# Fitting a helical minibinder to a Panacea domain

This site on the antitoxin SocA-like Panacea domain-containing protein from the Terrabacteria group posed a mixed chemical problem. Aromatic rings lay among lysines, arginines and polar loops, so a binder had to cover hydrophobic surface while accommodating groups that normally interact with water.

Target sequence: MTIRQFADHVISVSNSKGNGITNLQLQKVMYFALGNYIRENGIDDLVFDVYTEPFEAWTYGPVVRSEYFRHKSFGRYTIRSNGEYNRNYINFDKYILKYMKKSPNELVEESHMHSTWLKNREAILRQVPIEYELEDLSRDFAI

Starting minibinder, 72 residues: SNLSKKDQRELKILDYMIIVLEQKNEGFNFNAVKFKNKGDKKREKFFQDLFDAADAEIDKLDAIAQAIKARA

All structures and binding effects here are computed estimates that would need confirming by experiment.

The binder's first helix supplied most of the starting interface, with its second helix alongside. Each mutant was built from and compared with the parent sequence, meaning the best design up to that point.

## G27F

Binder Gly27, in the first helix, only grazed target Tyr60. With phenylalanine there, predicted binding was reduced. The mutant could not be placed reliably on the target, so the cause was uncertain, though there may have been too little room for a ring.

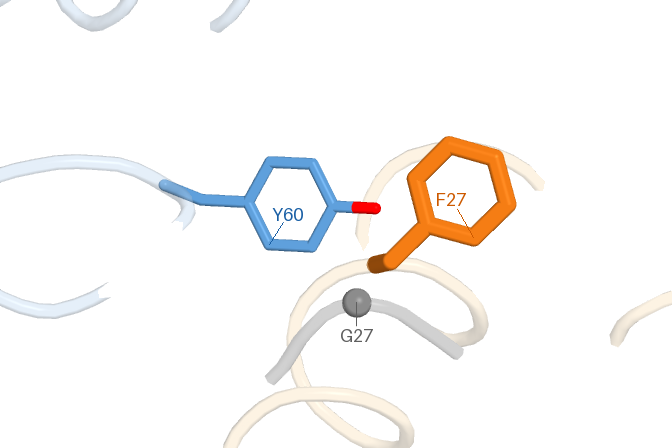
G27F beside target Tyr60, with the old side chain in gray, the new one in orange and the target residue in blue. The close-ups each come from a single predicted structure, whose polar contacts are dashed; the description keeps to bonds found in a majority of the models.

## Q23F+F30Y

In the first helix, binder Gln23 rested against target Trp58 and Gln127, while binder Phe30 sat among target Leu24, Tyr60, Pro104, Asn105 and Val108. The double mutant was predicted to bind more weakly, and its position on the target was unresolved. Extra bulk at 23 or a hydroxyl in the largely nonpolar pocket could have been responsible.

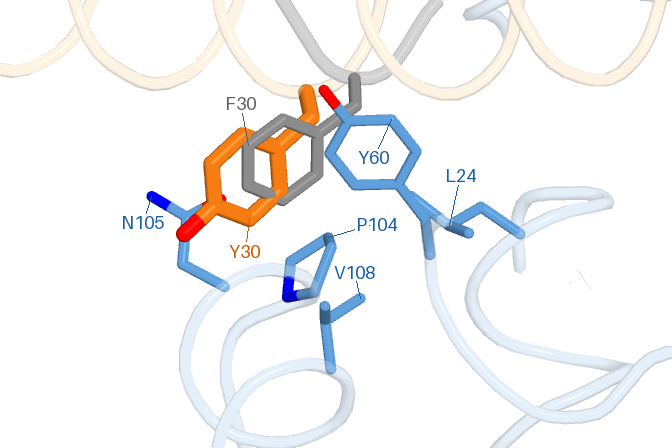
F30Y among target Leu24, Tyr60, Pro104, Asn105 and Val108.

## I19V+Q23W

This pair shortened binder Ile19, which lay against target Arg65 and Phe69, and enlarged binder Gln23, a turn away beside target Trp58. Predicted binding fell. No dependable complex emerged to distinguish lost packing at 19 from crowding at 23.

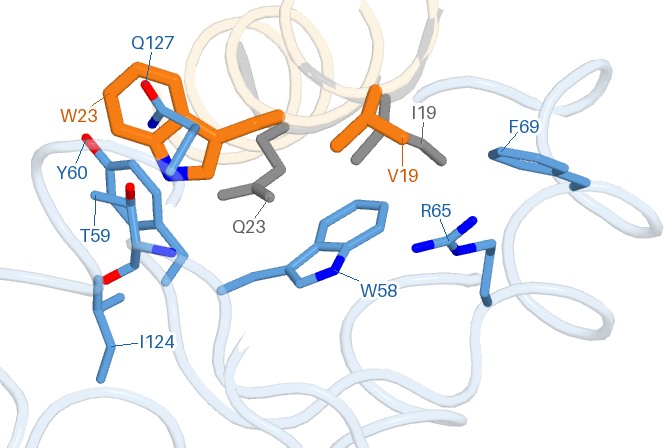
I19V+Q23W laid onto the parent's pose, near target Trp58, Arg65, Phe69 and Gln127.

## Q23L+N29W

Two first-helix amides became hydrophobic: binder Gln23, next to target Trp58, and binder Asn29, which touched target Arg76 and hydrogen-bonded to the backbone of target Gly75. The mutant was predicted to bind far more weakly. Its binding geometry was uncertain, but a bulky indole would probably struggle to reproduce asparagine's close approach to the backbone.

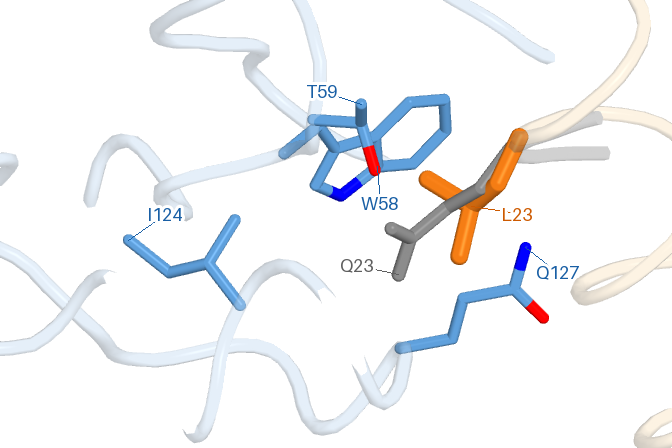
Q23L with target Trp58, Thr59, Ile124 and Gln127.

## E22R+E26Q

Binder Glu22 and Glu26 lay across target Trp58 and Tyr68, forming salt bridges with target Lys72 and Lys28, respectively. Replacing both greatly reduced predicted binding and left no trustworthy model of the complex. Removing two negative charges and adding a positive one plausibly suited those lysines poorly.

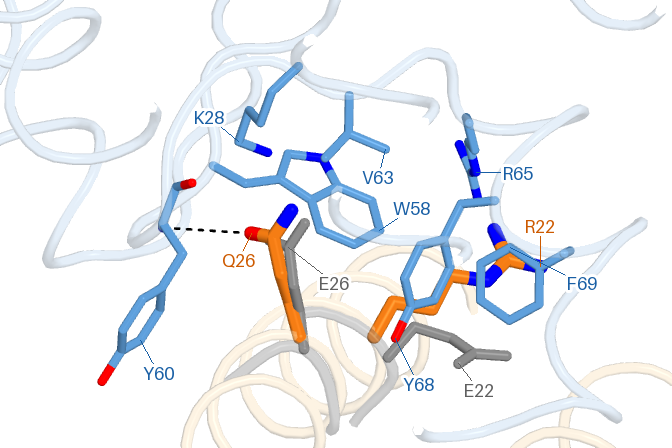
E22R+E26Q with target Lys28, Trp58, Arg65 and Tyr68.

## F51I

On the second helix, binder Phe51 leaned on target Gly75. Isoleucine left predicted binding essentially unchanged and was not kept. It made no persistent target contact, suggesting that the ring had contributed little. Binder Asn29 meanwhile moved its hydrogen bond from the backbone of target Gly75 to that of Arg76.

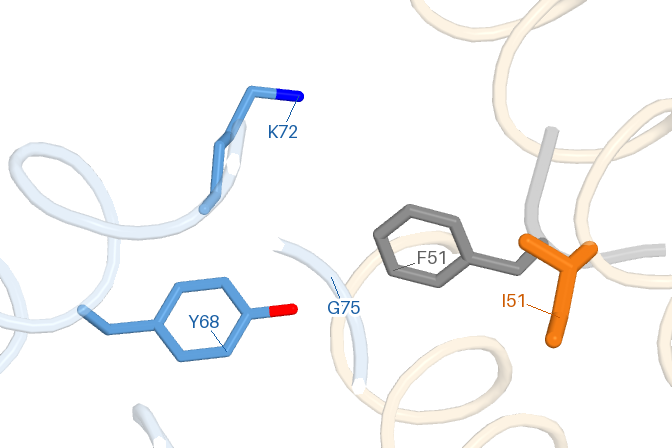
F51I near target Tyr68, Lys72 and Gly75.

## Q23D

Binder Gln23, against target Trp58 and Gln127, was exchanged for a shorter, acidic residue. This mutant was predicted to bind far more tightly and became the parent sequence.

Asp23 still touched target Trp58 and now hydrogen-bonded to both the side chain and backbone of target Thr59. Binder Tyr16 also gained a hydrogen bond to the backbone of target Gln127. A carboxylate can accept bonds from a hydroxyl and a backbone NH together, and aspartate apparently had the reach to do so here.

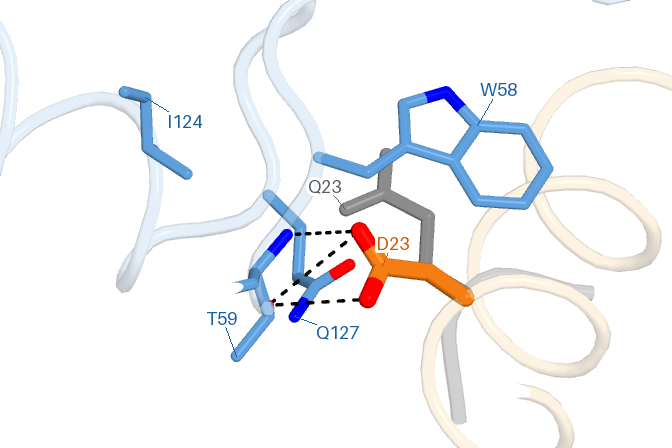
Q23D with target Trp58, Thr59 and Gln127.

## K24T+Q48E

Binder Lys24 in the first helix only brushed target Gln127, and binder Gln48 in the second hydrogen-bonded to target Arg76. Predicted binding stayed about level, so neither substitution was retained. Thr24 had no lasting target contact, while Glu48 formed a salt bridge with Arg76. Salt bridges lost elsewhere, to target Arg65 and Lys28, may have offset that gain.

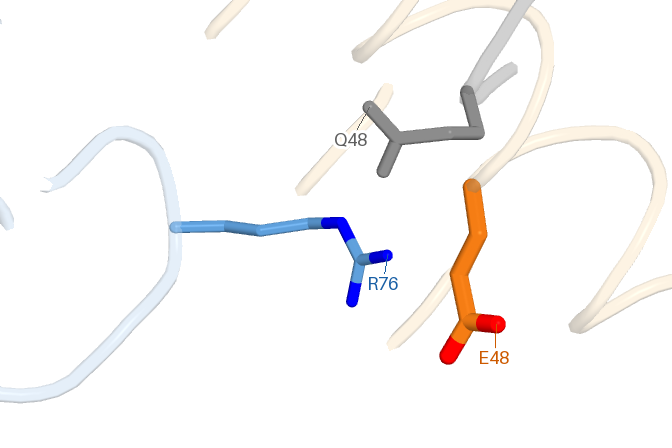
Q48E beside target Arg76.

## E22R

Here the charge of binder Glu22, which paired with target Lys72 and touched target Trp58, Tyr68 and Phe69, was reversed alone. Predicted binding was reduced. Arg22 kept contact with Trp58 and Tyr68 but lost the salt bridge and sat near target Arg65, making repulsion a likely contributor.

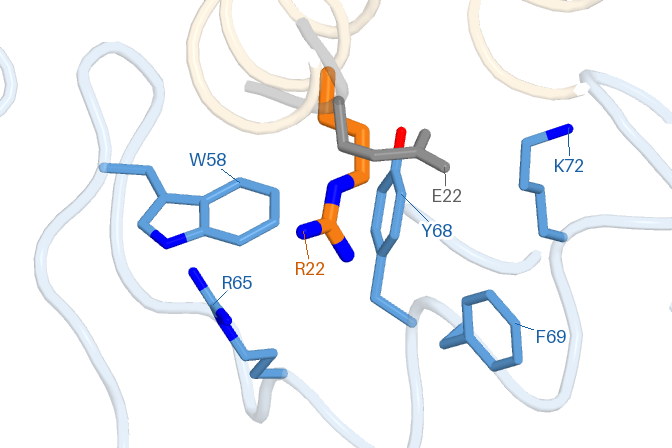
E22R among target Trp58, Arg65, Tyr68, Phe69 and Lys72.

## E26Y

Binder Glu26 lay along target Leu24, Trp58 and Tyr68 and paired with target Lys28. The tyrosine mutant was predicted to bind much more weakly. Its ring touched target Leu24 and Tyr60, which apparently could not make up for the lost salt bridge and original aromatic packing.

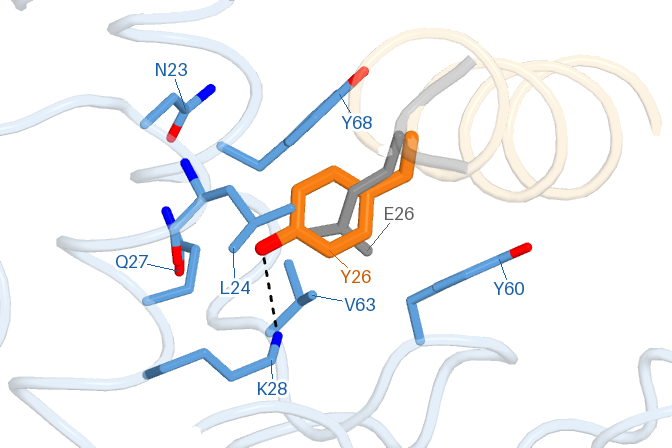
E26Y with target Leu24, Lys28, Tyr60 and Tyr68.

## I19R

Binder Ile19 offered a branched hydrocarbon surface to target Arg65 and Phe69. Arginine greatly improved predicted binding and joined Q23D in the parent sequence.

Arg19 reached target Glu56 to form a salt bridge, despite lying against the like-charged Arg65. Binder Glu22 switched its salt bridge from target Lys72 to Arg65, perhaps easing that repulsion. Reaching a new part of the target probably helped.

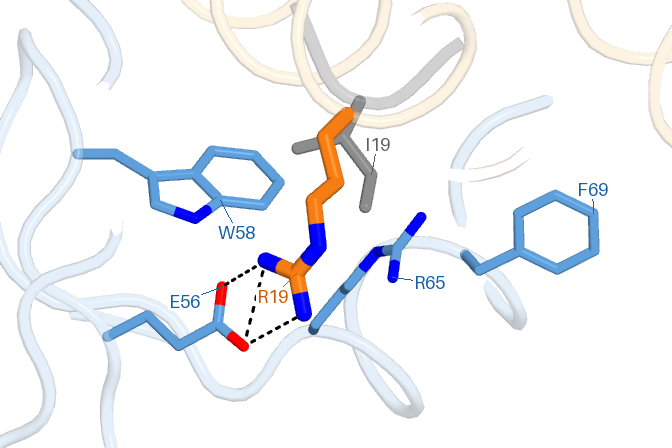
I19R with target Glu56, Trp58, Arg65 and Phe69.

## F30M

Binder Phe30 occupied the pocket lined by target Leu24, Tyr60, Pro104, Asn105 and Val108. With methionine, the design was predicted to bind more weakly. Met30 missed Pro104, and binder Asn31 lost its hydrogen bond to Tyr60. A flexible chain likely filled this space less well than a flat ring.

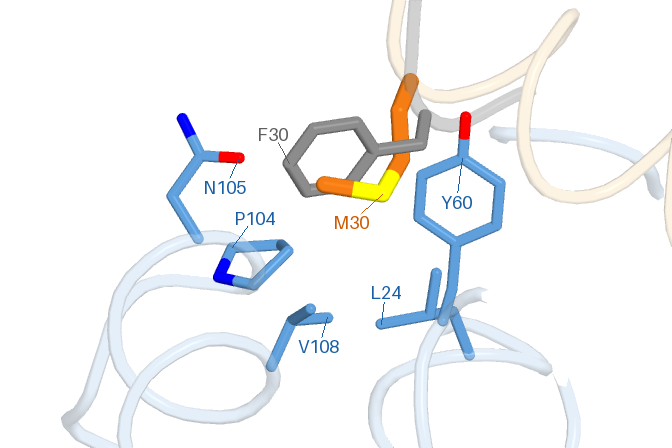
F30M among target Leu24, Tyr60, Pro104, Asn105 and Val108.

## D23L+Q48Y

Binder Asp23 hydrogen-bonded to target Thr59, as binder Gln48 did to target Arg76. Substituting both cut predicted binding sharply. Leu23 touched target Trp58 and Gln127, and Tyr48 rested on Arg76, but neither kept those hydrogen bonds. Given the Q23D result, losing Thr59 was the likelier cause, although this pair did not isolate it.

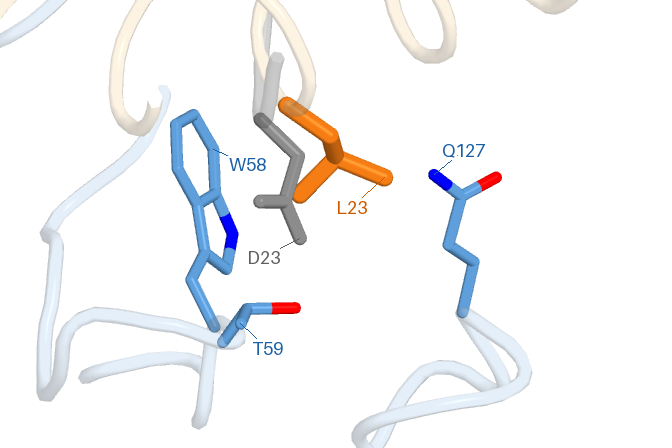
D23L with target Trp58, Thr59 and Gln127.

## E22V

In this parent sequence, binder Glu22 paired with target Arg65 and lay against target Trp58 and Tyr68. Predicted binding declined with valine. Val22 kept both aromatic contacts, but seemingly offered too little extra packing to repay the lost salt bridge.

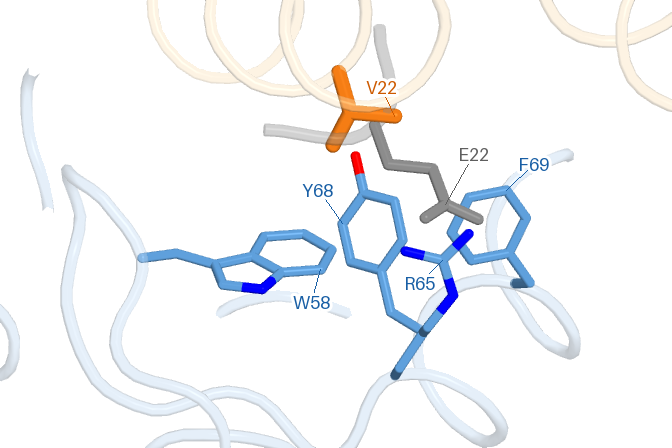
E22V with target Trp58, Arg65, Tyr68 and Phe69.

## I58Y

Binder Ile58, on the second helix, nestled against target Phe69 and Lys72. Tyrosine caused a large drop in predicted binding. Tyr58 touched only Phe69, binder Asp59 lost its salt bridge with Lys72, and binder Asp62 lost contact with Phe69. The larger ring may have disturbed the seating of this stretch of helix.

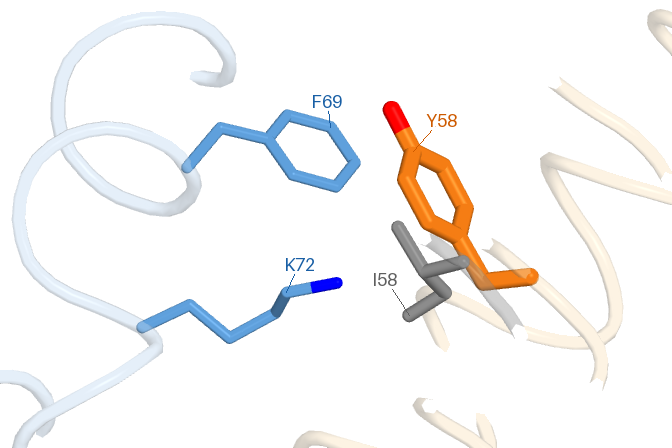
I58Y beside target Phe69 and Lys72.

## R19Y

Binder Arg19 paired with target Glu56 while lying against target Arg65. Predicted binding was about the same with tyrosine, and arginine stayed. Tyr19 instead contacted target Trp58, Gln127 and Pro129, and binder Tyr16 and Val20 gained hydrogen bonds to Gln127. These contacts apparently compensated for the salt bridge, so positive charge did not seem essential here.

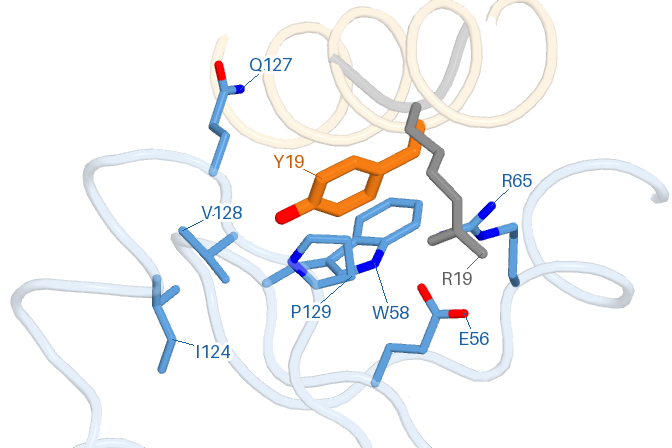
R19Y with target Glu56, Trp58, Arg65, Gln127 and Pro129.

## E22L+K36E

Binder Glu22 paired with target Arg65 beside target Trp58 and Tyr68, while binder Lys36, farther along the first helix, sat near the like-charged target Arg76. The double mutant was predicted to bind more tightly, and both substitutions were kept.

Leu22 contacted target Trp58, Tyr68 and also Phe69, which valine had not reached. Glu36 formed a salt bridge with Arg76. Fuller aromatic packing, relief of repulsion or both could explain the gain, since neither substitution was tested alone.

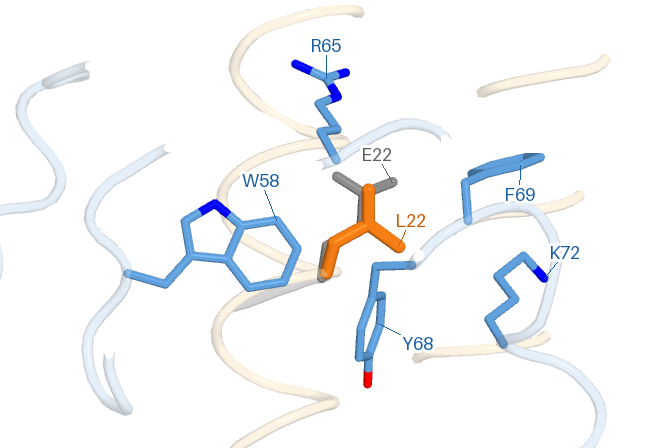
E22L among target Trp58, Arg65, Tyr68, Phe69 and Lys72.

## What the predictions favored

The best design carried I19R+E22L+Q23D+K36E and was predicted to bind far more tightly than the starting sequence, with a confidently modelled interface.

Final sequence: SNLSKKDQRELKILDYMIRVLLDKNEGFNFNAVKFENKGDKKREKFFQDLFDAADAEIDKLDAIAQAIKARA

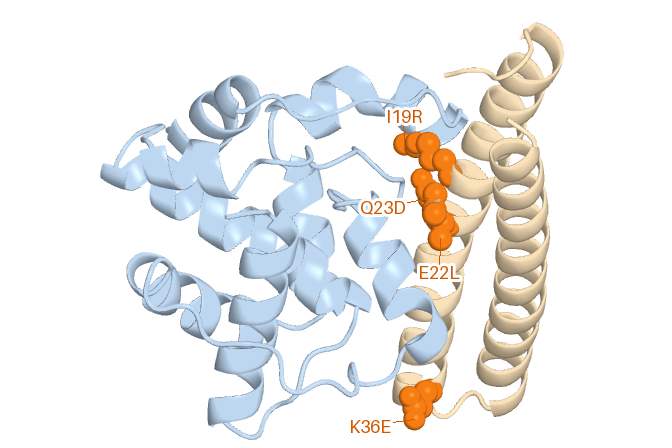
The whole final complex, with the target in pale blue, the binder in pale orange and the side chains that differ from the start as orange spheres.

The predictions favored a first helix with closely matched polar groups: a short carboxylate at binder position 23 for target Thr59, and glutamate at 26 for target Lys28. Phenylalanine at binder position 30 suited the pocket around target Pro104. Position 19 did best with a side chain reaching beyond isoleucine, either arginine toward target Glu56 or tyrosine toward target Pro129.

Leucine at binder position 22, against the target's aromatic cluster, was favored together with glutamate at 36, facing target Arg76. On the second helix, isoleucine was strongly preferred to tyrosine at 58, whereas 51 tolerated losing its ring.

The changes to avoid, by these predictions, were arginine or valine at binder position 22, tyrosine at 26, a bulky ring at 27 and methionine at 30. Hydrophobic residues at 23 also accompanied weaker predicted binding every time, though always alongside a second substitution.